A binder for this site on UPF0235 protein DPC56_07235, from Methanobacteriales, has to accommodate a chemically mixed surface. Aromatic rings lie among acidic and basic side chains, spread over strands and loops, and covering the rings risks depriving the neighbouring charges of water. The designs compared here are a ranked series of variants of a 126-residue nanobody. All structures and binding effects are computed, and none is measured.

Target sequence: MGIREDSDGVLVDIEVSVGSSKFEIGDYNPWRERLEVKVKSPPSKGKANKELIKEFSNIFEKEVKIIHGIKSPYKTLRIKKINKSDFIKKLKLEKVIKRGSA

Starting binder: EVQLVESGGGLVQPGGSLRLSCAASGRTSDIYIMAWYRQAPGKGRELVAGITPVGITKYADSVKGRFTISRDNAKNTLYLQMNSLRPEDTAVYYCAAKLIYSPPPGGPESSPFDYWGQGTLVTVSS

In silico complex, binder last:
Amino acid sequence: MGIREDSDGVLVDIEVSVGSSKFEIGDYNPWRERLEVKVKSPPSKGKANKELIKEFSNIFEKEVKIIHGIKSPYKTLRIKKINKSDFIKKLKLEKVIKRGSA
Amino acid sequence: EVQLVESGGGLVQPGGSLRLSCAASGRTSDIYIMAWYRQAPGKGRELVAGITPVGITKYADSVKGRFTISRDNAKNTLYLQMNSLRPEDTAVYYCAAKLIYSPPPGGPESSPFDYWGQGTLVTVSS
């Protein structure tokens, strides 16, 4: 699935839409296994990457890195020093993801 | 290791019903998505239905309204209720399970299913 944890934090697979009117973390798609994310930045991937890191870091108050997909709308983020249960609760994803908190 | 064993296949007349079962055993706590696939002779394997642990379902257009997928998480068993069967439903039906961990991202596709059963034959014939 697109939300995993390891000893360093949470890994989340995302699908990015650029050029939105606002930054928005959308729904998790269980079939595509990706969190939908809208960014304000134009199609320049360098600008979208900076926005993602900034906005996710602000939401979780943790260090955030892009570990895969730097030049792709299909990216993986690492959010350090957080567990999967807290990530799911913060984004209110419990209705779509049940077994990861056991 | 996860093992998947299908049962409930057989010969049925058009318009009839069958219920398939798939028992999962082994390290079942890591199972996330379960699904039914089918493969007709000379054709590729196609998704029939999928279900998440919370009961979110997905169906191929060809089976919507006729087939119902369900899951008993306590028994680690997947079901497919097949009603109003047609000759074109004739295929080997496979149970599949996808684990909670994802492979590295590569594109828009989801991760492949990790475990498969050996299949159960369904024949719809007059």
């Amino acid at each position: 699935m697109g939300i995993r944890e390891d000893s360093d934090g949470v890994l989340v697979d995302i699908e990015v839409s650029v050029g939105s009117s606002k930054f928005e973390i959308g729904d998790y798609n269980p079939w595509r296994e990706r969190l939908e994310v809208k960014v304000k930045s134009p199609p320049s991937k360098g600008k979208a990457n900076k926005e993602l890191i900034k906005e996710f870091s602000n939401i979780f108050e943790k260090e955030v890195k892009i570990i895969h997909g730097i030049k792709s709308p299909y990216k993986t983020l690492r959010i350090k020093k957080i567990n999967k249960s807290d990530f799911i609760k913060k984004l209110k994803l419990e209705k779509v993801i049940k077994r990861g908190s056991a | 290791e996860v093992q998947l064993v299908e049962s409930g296949g057989g010969l049925v007349q058009p318009g009839g019903s069958l219920r398939l079962s798939c028992a999962a055993s082994g390290r079942t706590s890591d199972i996330y998505i379960m699904a039914w696939y089918r493969q007709a002779p000379g054709k590729g394997r196609e998704l029939v239905a999928g279900i998440t642990p919370v009961g979110i379902t997905k169906y191929a257009d060809s089976v919507k309204g006729r087939f119902t997928i369900s899951r008993d998480n306590a028994k680690n068993t997947l079901y497919l209720q097949m009603n109003s069967l047609r000759p074109e439903d004739t295929a080997v039906y496979y149970c599949a399970a996808k684990l909670i961990y994802s492979p590295p991202p590569g594109g828009p596709e989801s991760s492949p299913f990790d475990y498969w059963g050996q299949g159960t034959l369904v024949t719809v014939s007059s």

Numbering is sequential along each chain and follows no antibody scheme. In the starting model, binder residues I33 (CDR1) and T52, I56 and K58 (CDR2) gather around target W31. Binder Y32 and I100 meet target M1, binder K98 and S111 engage target E33, and binder P108 rests on target Y74. All substitutions are in the binder.

## Step 1: S111→I

Relative to the starting design, S111→I makes the predicted interaction weaker. This CDR3 serine hydrogen-bonds to target E33 through both backbone and side chain. Isoleucine replaces the hydroxyl with branched hydrocarbon, which may fit poorly here, and the variant cannot be placed reliably on the target.

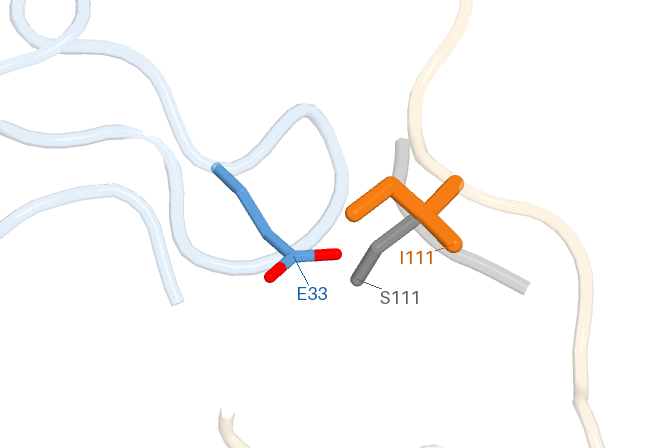
S111→I beside target E33, with the old side chain in gray, the new one in orange and target residues in blue. Throughout, dashed lines are the polar contacts of just the one model drawn; the text counts only contacts that most of the models share.

## Step 2: Y101→V

With Y101→V, predicted affinity falls sharply. The CDR3 tyrosine only grazes target M1 and R4, yet the valine variant has no dependable binding mode. Such light contacts do not explain the loss, although the ring may support the loop's own shape.

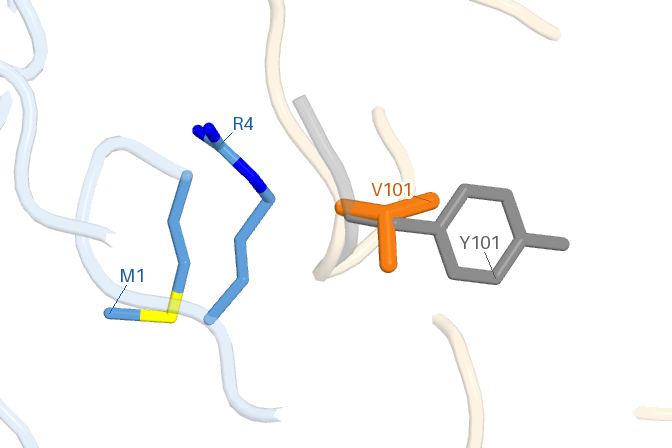
Y101→V, overlaid on the earlier pose, with target M1 and R4.

## Step 3: K58→A

If the binder undergoes K58→A, its complex is expected to form much less readily. The CDR2 lysine lies against target W31, and without it the modelled placement is uncertain. Alanine is probably too short to cover the indole ring. The starting design remains the running best.

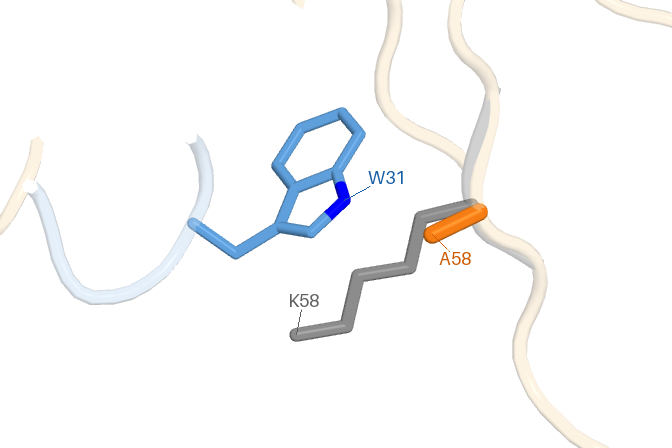
K58→A, overlaid on the earlier pose, with target W31.

## Step 4: K98→R

Once K98→R is introduced, the predicted interaction strengthens greatly. In CDR3, arginine keeps the lysine's salt bridge to target E33 and also packs against that residue. Binder Y32 gains contact with the same glutamate and a hydrogen bond to the backbone of target P30. The broad, flat guanidinium group plausibly seats this target loop better than an amine does. This variant becomes the running best.

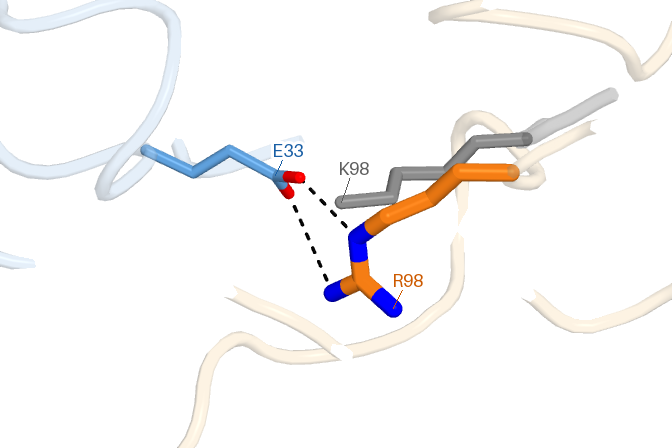
K98→R beside target E33.

## Step 5: P103→R

Relative to the running best, P103→R makes the computed interaction much weaker. This CDR3 proline has no persistent target contact, and the variant yields no trustworthy complex, so contacts offer no explanation.

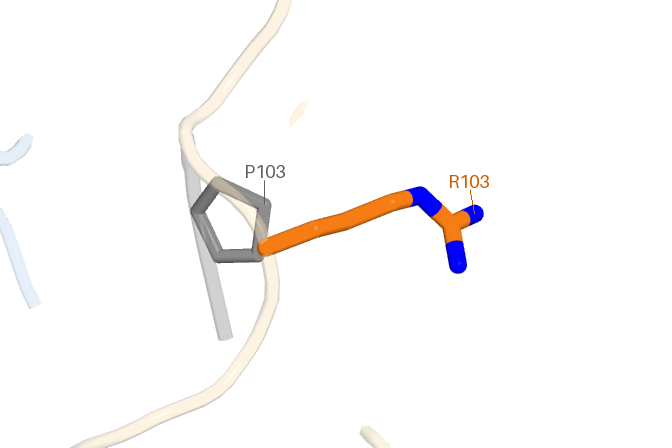
P103→R, with no target residue near enough to be drawn.

## Step 6: T57→Y

With T57→Y, modelled affinity drops steeply. The CDR2 threonine only brushes target W31, but it sits between two binder residues that pack on that ring. A bulky tyrosine may disturb them, though the variant's geometry is too uncertain to tell.

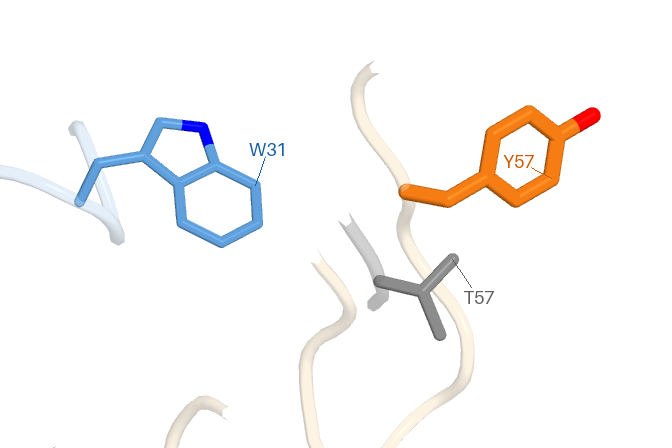
T57→Y beside target W31.

## Step 7: Y32→R/G50→P/P104→L

After Y32→R/G50→P/P104→L, the complex is predicted to form far less readily. Beforehand, binder Y32 contacts target M1, P30 and E33, G50 in CDR2 skims target W31, and P104 in CDR3 lies against target D13, E33 and R34. No reliable arrangement emerges afterwards. With all three loops altered, the loss cannot be assigned to one substitution.

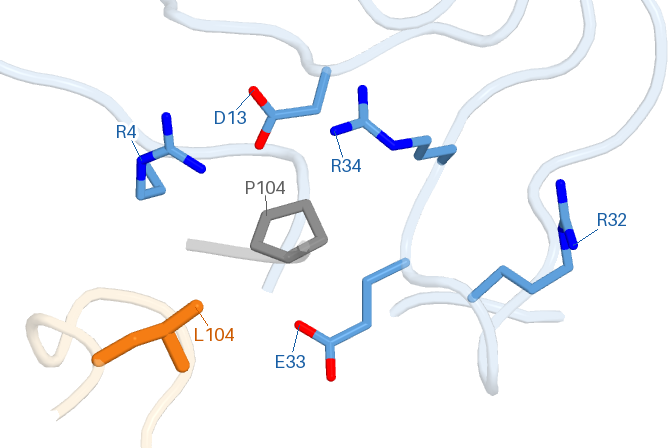
P104→L, overlaid on the earlier pose, with target R4, D13, R32, E33 and R34.

## Step 8: P104→Q/G106→L/G107→F

Once P104→Q/G106→L/G107→F is introduced, the modelled interaction weakens greatly. CDR3 gives up the well-packed P104 and two glycines that lightly touch target Y74, and its position becomes uncertain. The loop may need proline's rigidity at 104 or glycine's freedom at 107, but these effects are not separated.

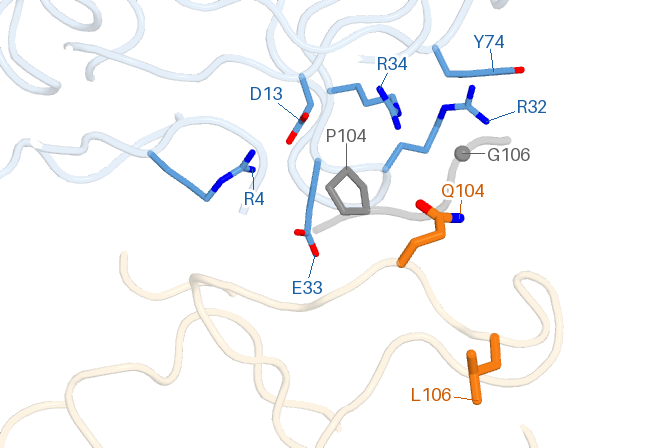
P104→Q/G106→L, overlaid on the earlier pose, with target residues including D13, E33, R34 and Y74.

## Step 9: T57→I/K58→Y/P108→M

Relative to the running best, T57→I/K58→Y/P108→M makes predicted binding far weaker. Two aromatic contacts are altered together: binder K58 on target W31, and binder P108 on target Y74. Either could matter, but the variant gives no credible structure to inspect.

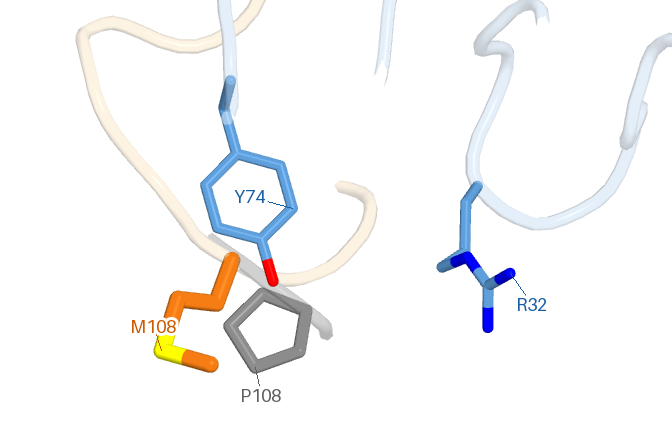
P108→M with target R32 and Y74.

## Step 10: P53→D/G106→Y

With P53→D/G106→Y, predicted affinity rises. In CDR2, proline has no lasting target contact, whereas aspartate lies against target K98, where its negative charge is presumably favorable. In CDR3, glycine only skims target R34, S72 and Y74, whereas tyrosine packs against target H68. Either substitution or both may supply the gain, and both join R98 in the running best.

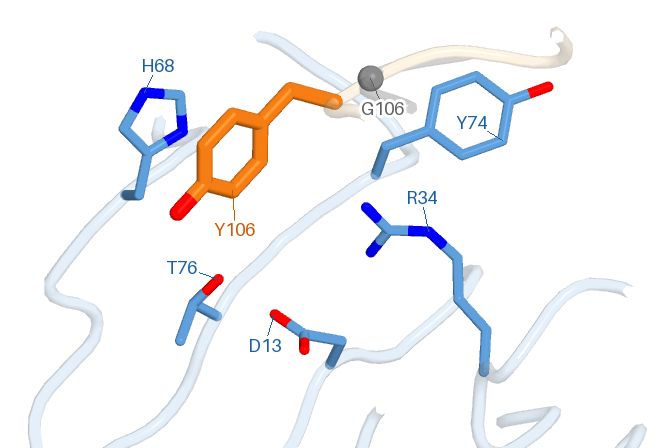
G106→Y with target D13, R34, H68, Y74 and T76.

## Step 11: P103→R

If this updated binder undergoes P103→R, its complex is expected to form much less readily. The proline now makes glancing contact with target M1 and R4, and arginine again leaves the binding mode unresolved. These marginal contacts do not account for the penalty.

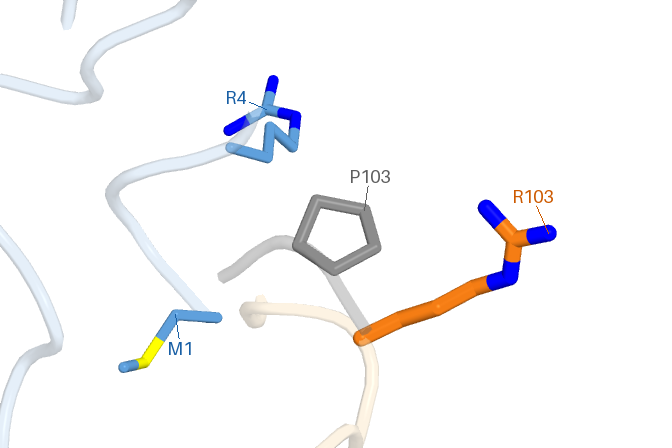
P103→R with target M1 and R4.

## Step 12: G107→A

Once G107→A is introduced, the computed interaction weakens sharply. Alanine packs against target Y74, which glycine only brushes. However, binder Y32 loses its hydrogen bond to target P30, and binder P104 loses its packing on target G2 and R34. The added methyl group appears to shift the loop, so that one local gain costs contacts elsewhere.

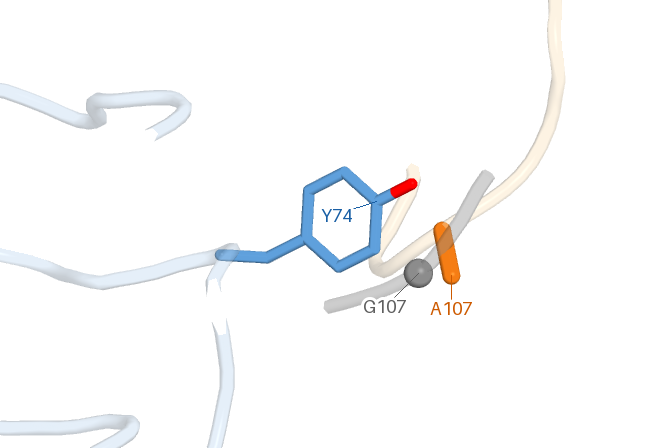
G107→A beside target Y74.

## Step 13: D53→S

Relative to the running best, D53→S makes the predicted interaction much weaker. Aspartate rests against target K98, while the shorter, neutral serine scarcely reaches it. This single substitution suggests that aspartate's charge, reach or both matter here.

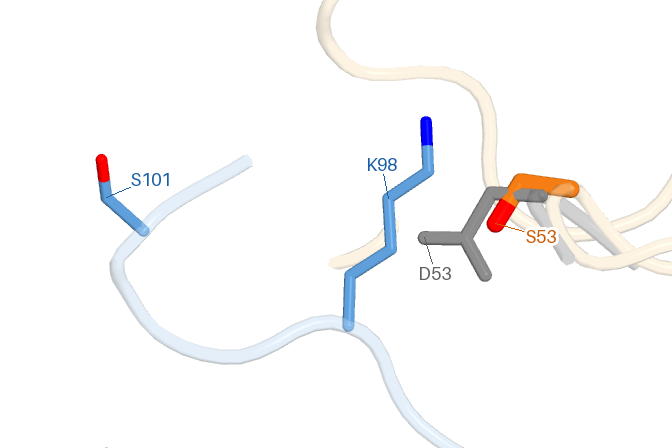
D53→S with target K98 and S101.

## Step 14: Y106→V

With Y106→V, computed affinity falls. The packing on target H68 disappears, leaving only a faint contact with target R34. Valine is hydrophobic but probably too short to replace a ring that extends to the histidine.

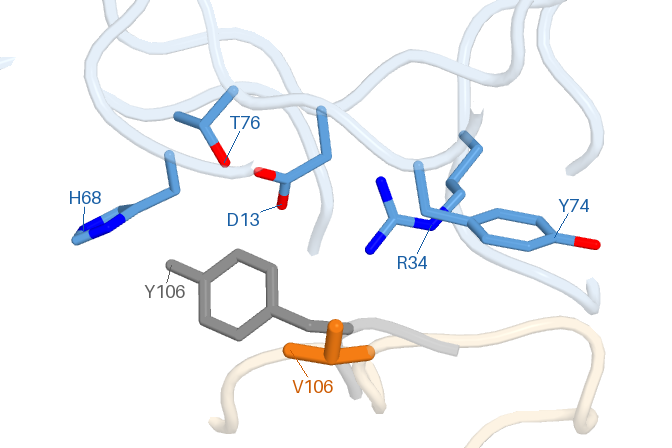
Y106→V with target D13, R34, H68, Y74 and T76.

## Step 15: I33→F

If the binder undergoes I33→F, its complex is predicted to form far less readily. The CDR1 isoleucine sits against target W31, and the phenylalanine variant finds no convincing placement. The larger, rigid ring may crowd the space around the tryptophan.

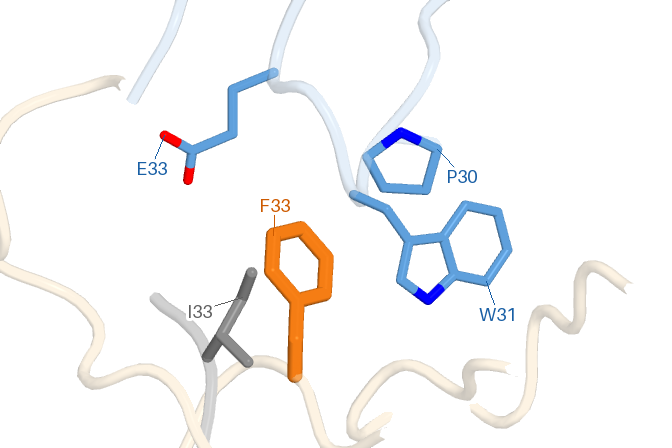
I33→F with target P30, W31 and E33.

## Step 16: V54→A/P103→R/S111→P

Once V54→A/P103→R/S111→P is introduced, the predicted interaction strengthens, and all three substitutions enter the running best. In CDR3, R103 packs against target R4, which proline only grazes. Binder P111 trades serine's hydrogen bond for packing on target R32 and E33, and the backbone of binder P108 gains a hydrogen bond to target R32.

Other contacts loosen. In CDR2, A54 hardly reaches target V96 and K98, both of which valine packs against, and binder I56 leaves target W31 and V96. Binder Y32 loses its bond to target P30. Because P103→R alone is twice strongly unfavorable, its effect evidently depends on the accompanying substitutions, perhaps through P111 reshaping CDR3. None can be credited individually.

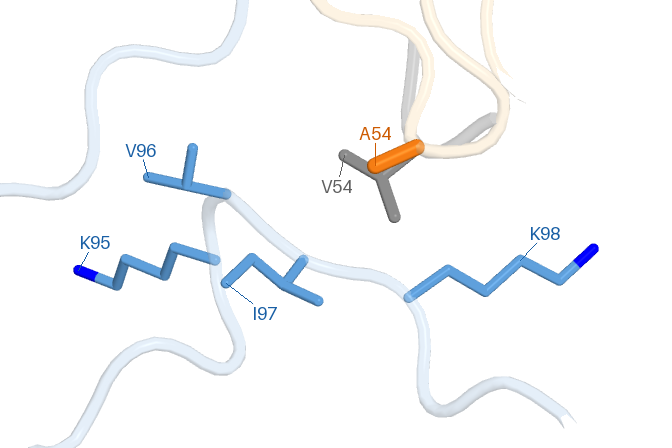
V54→A with target K95, V96, I97 and K98.

## Step 17: R98→T/P108→S

Relative to the running best, R98→T/P108→S makes modelled binding far weaker, with no well-defined complex. Threonine cannot form arginine's salt bridge to target E33, and serine lacks the proline ring that rests on target Y74. Both are plausible causes.

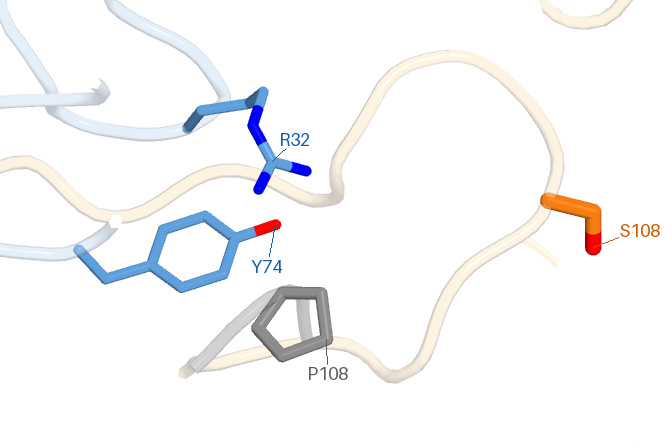
P108→S, overlaid on the earlier pose, with target R32 and Y74.

## Step 18: K58→N/I100→P/Y106→P

With K58→N/I100→P/Y106→P, predicted affinity falls steeply. Binder N58 still contacts target W31, but P100 loses the backbone hydrogen bond to target M1, possibly because proline has no amide hydrogen. Binder P106 no longer packs on target H68, and CDR3 also gives up packing on target G2 and R4 and a bond to target R32. New hydrogen bonds from binder Y32 and R98 to the target backbone at P30 and W31 do not compensate.

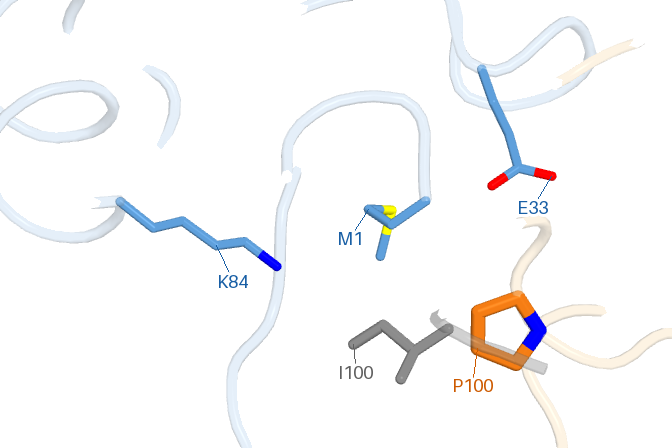
I100→P with target M1, E33 and K84.

## Step 19: P105→H/Y106→R/P108→L

After P105→H/Y106→R/P108→L, the complex is expected to form much less readily. Binder R106 hydrogen-bonds to target H68, and binder P111 gains contact with target W31. However, the replaced prolines' backbone bonds to target R34 and R32 vanish, along with packing on target Y74. CDR3 also loses contacts with target M1 and G2, which suggests that the whole loop shifts.

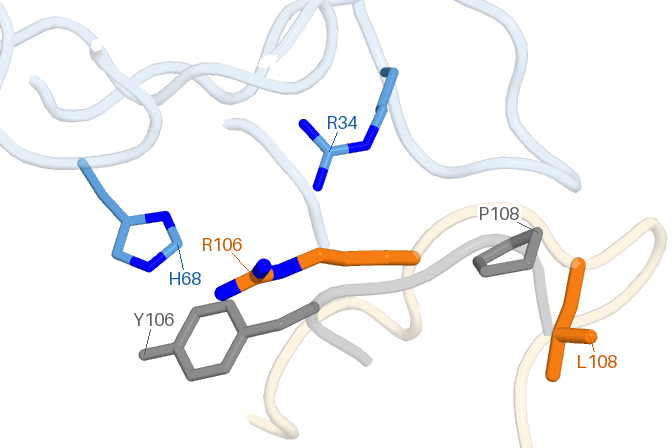
Y106→R/P108→L, with the earlier binder overlaid on the new pose, beside target R34 and H68.

## The best design

The best design overall is that of step 16, which carries P53→D/V54→A/K98→R/P103→R/G106→Y/S111→P. It is predicted to bind far more strongly than the start, and its interface is modelled with confidence.

Final binder: EVQLVESGGGLVQPGGSLRLSCAASGRTSDIYIMAWYRQAPGKGRELVAGITDAGITKYADSVKGRFTISRDNAKNTLYLQMNSLRPEDTAVYYCAARLIYSRPPYGPESPPFDYWGQGTLVTVSS

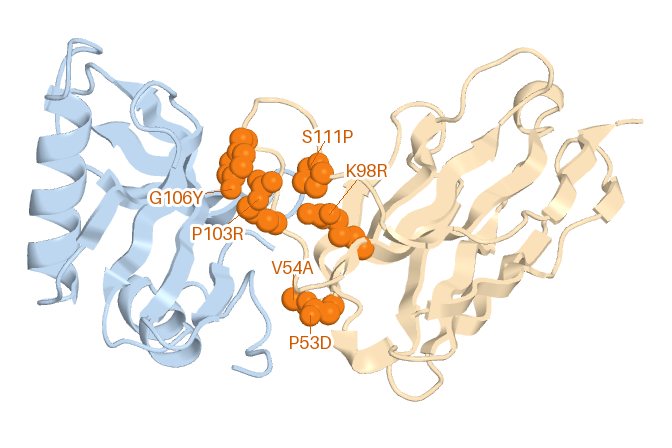
The final complex, with the target in pale blue, the binder in pale orange and side chains that differ from the start as orange spheres.

## What the target asks of a binder

The predictions favor charges placed opposite their counterparts: arginine at binder position 98 against target E33, and aspartate at binder position 53 against target K98. They also favor tyrosine at 106 reaching target H68, and a cover for target W31 made of binder I33, T52 and K58.

CDR3 carries most of the modelled interface. Binder I100 and S102 pair with the backbone of target M1, while prolines at 104, 105, 108 and 111 fit the loop against target R32, E33, R34 and Y74. Glycine is preferred at 107, and tyrosine at 101, despite their light contacts.

The predictions disfavor aromatic bulk at binder positions 33 and 57, truncation at 58, and combinations that remove the CDR3 prolines at 104, 105 or 108. Arginine at 103 is best avoided alone, since it appears in a favorable design only with A54 and P111. A new contact is of little predicted value if it displaces the rest of the loop.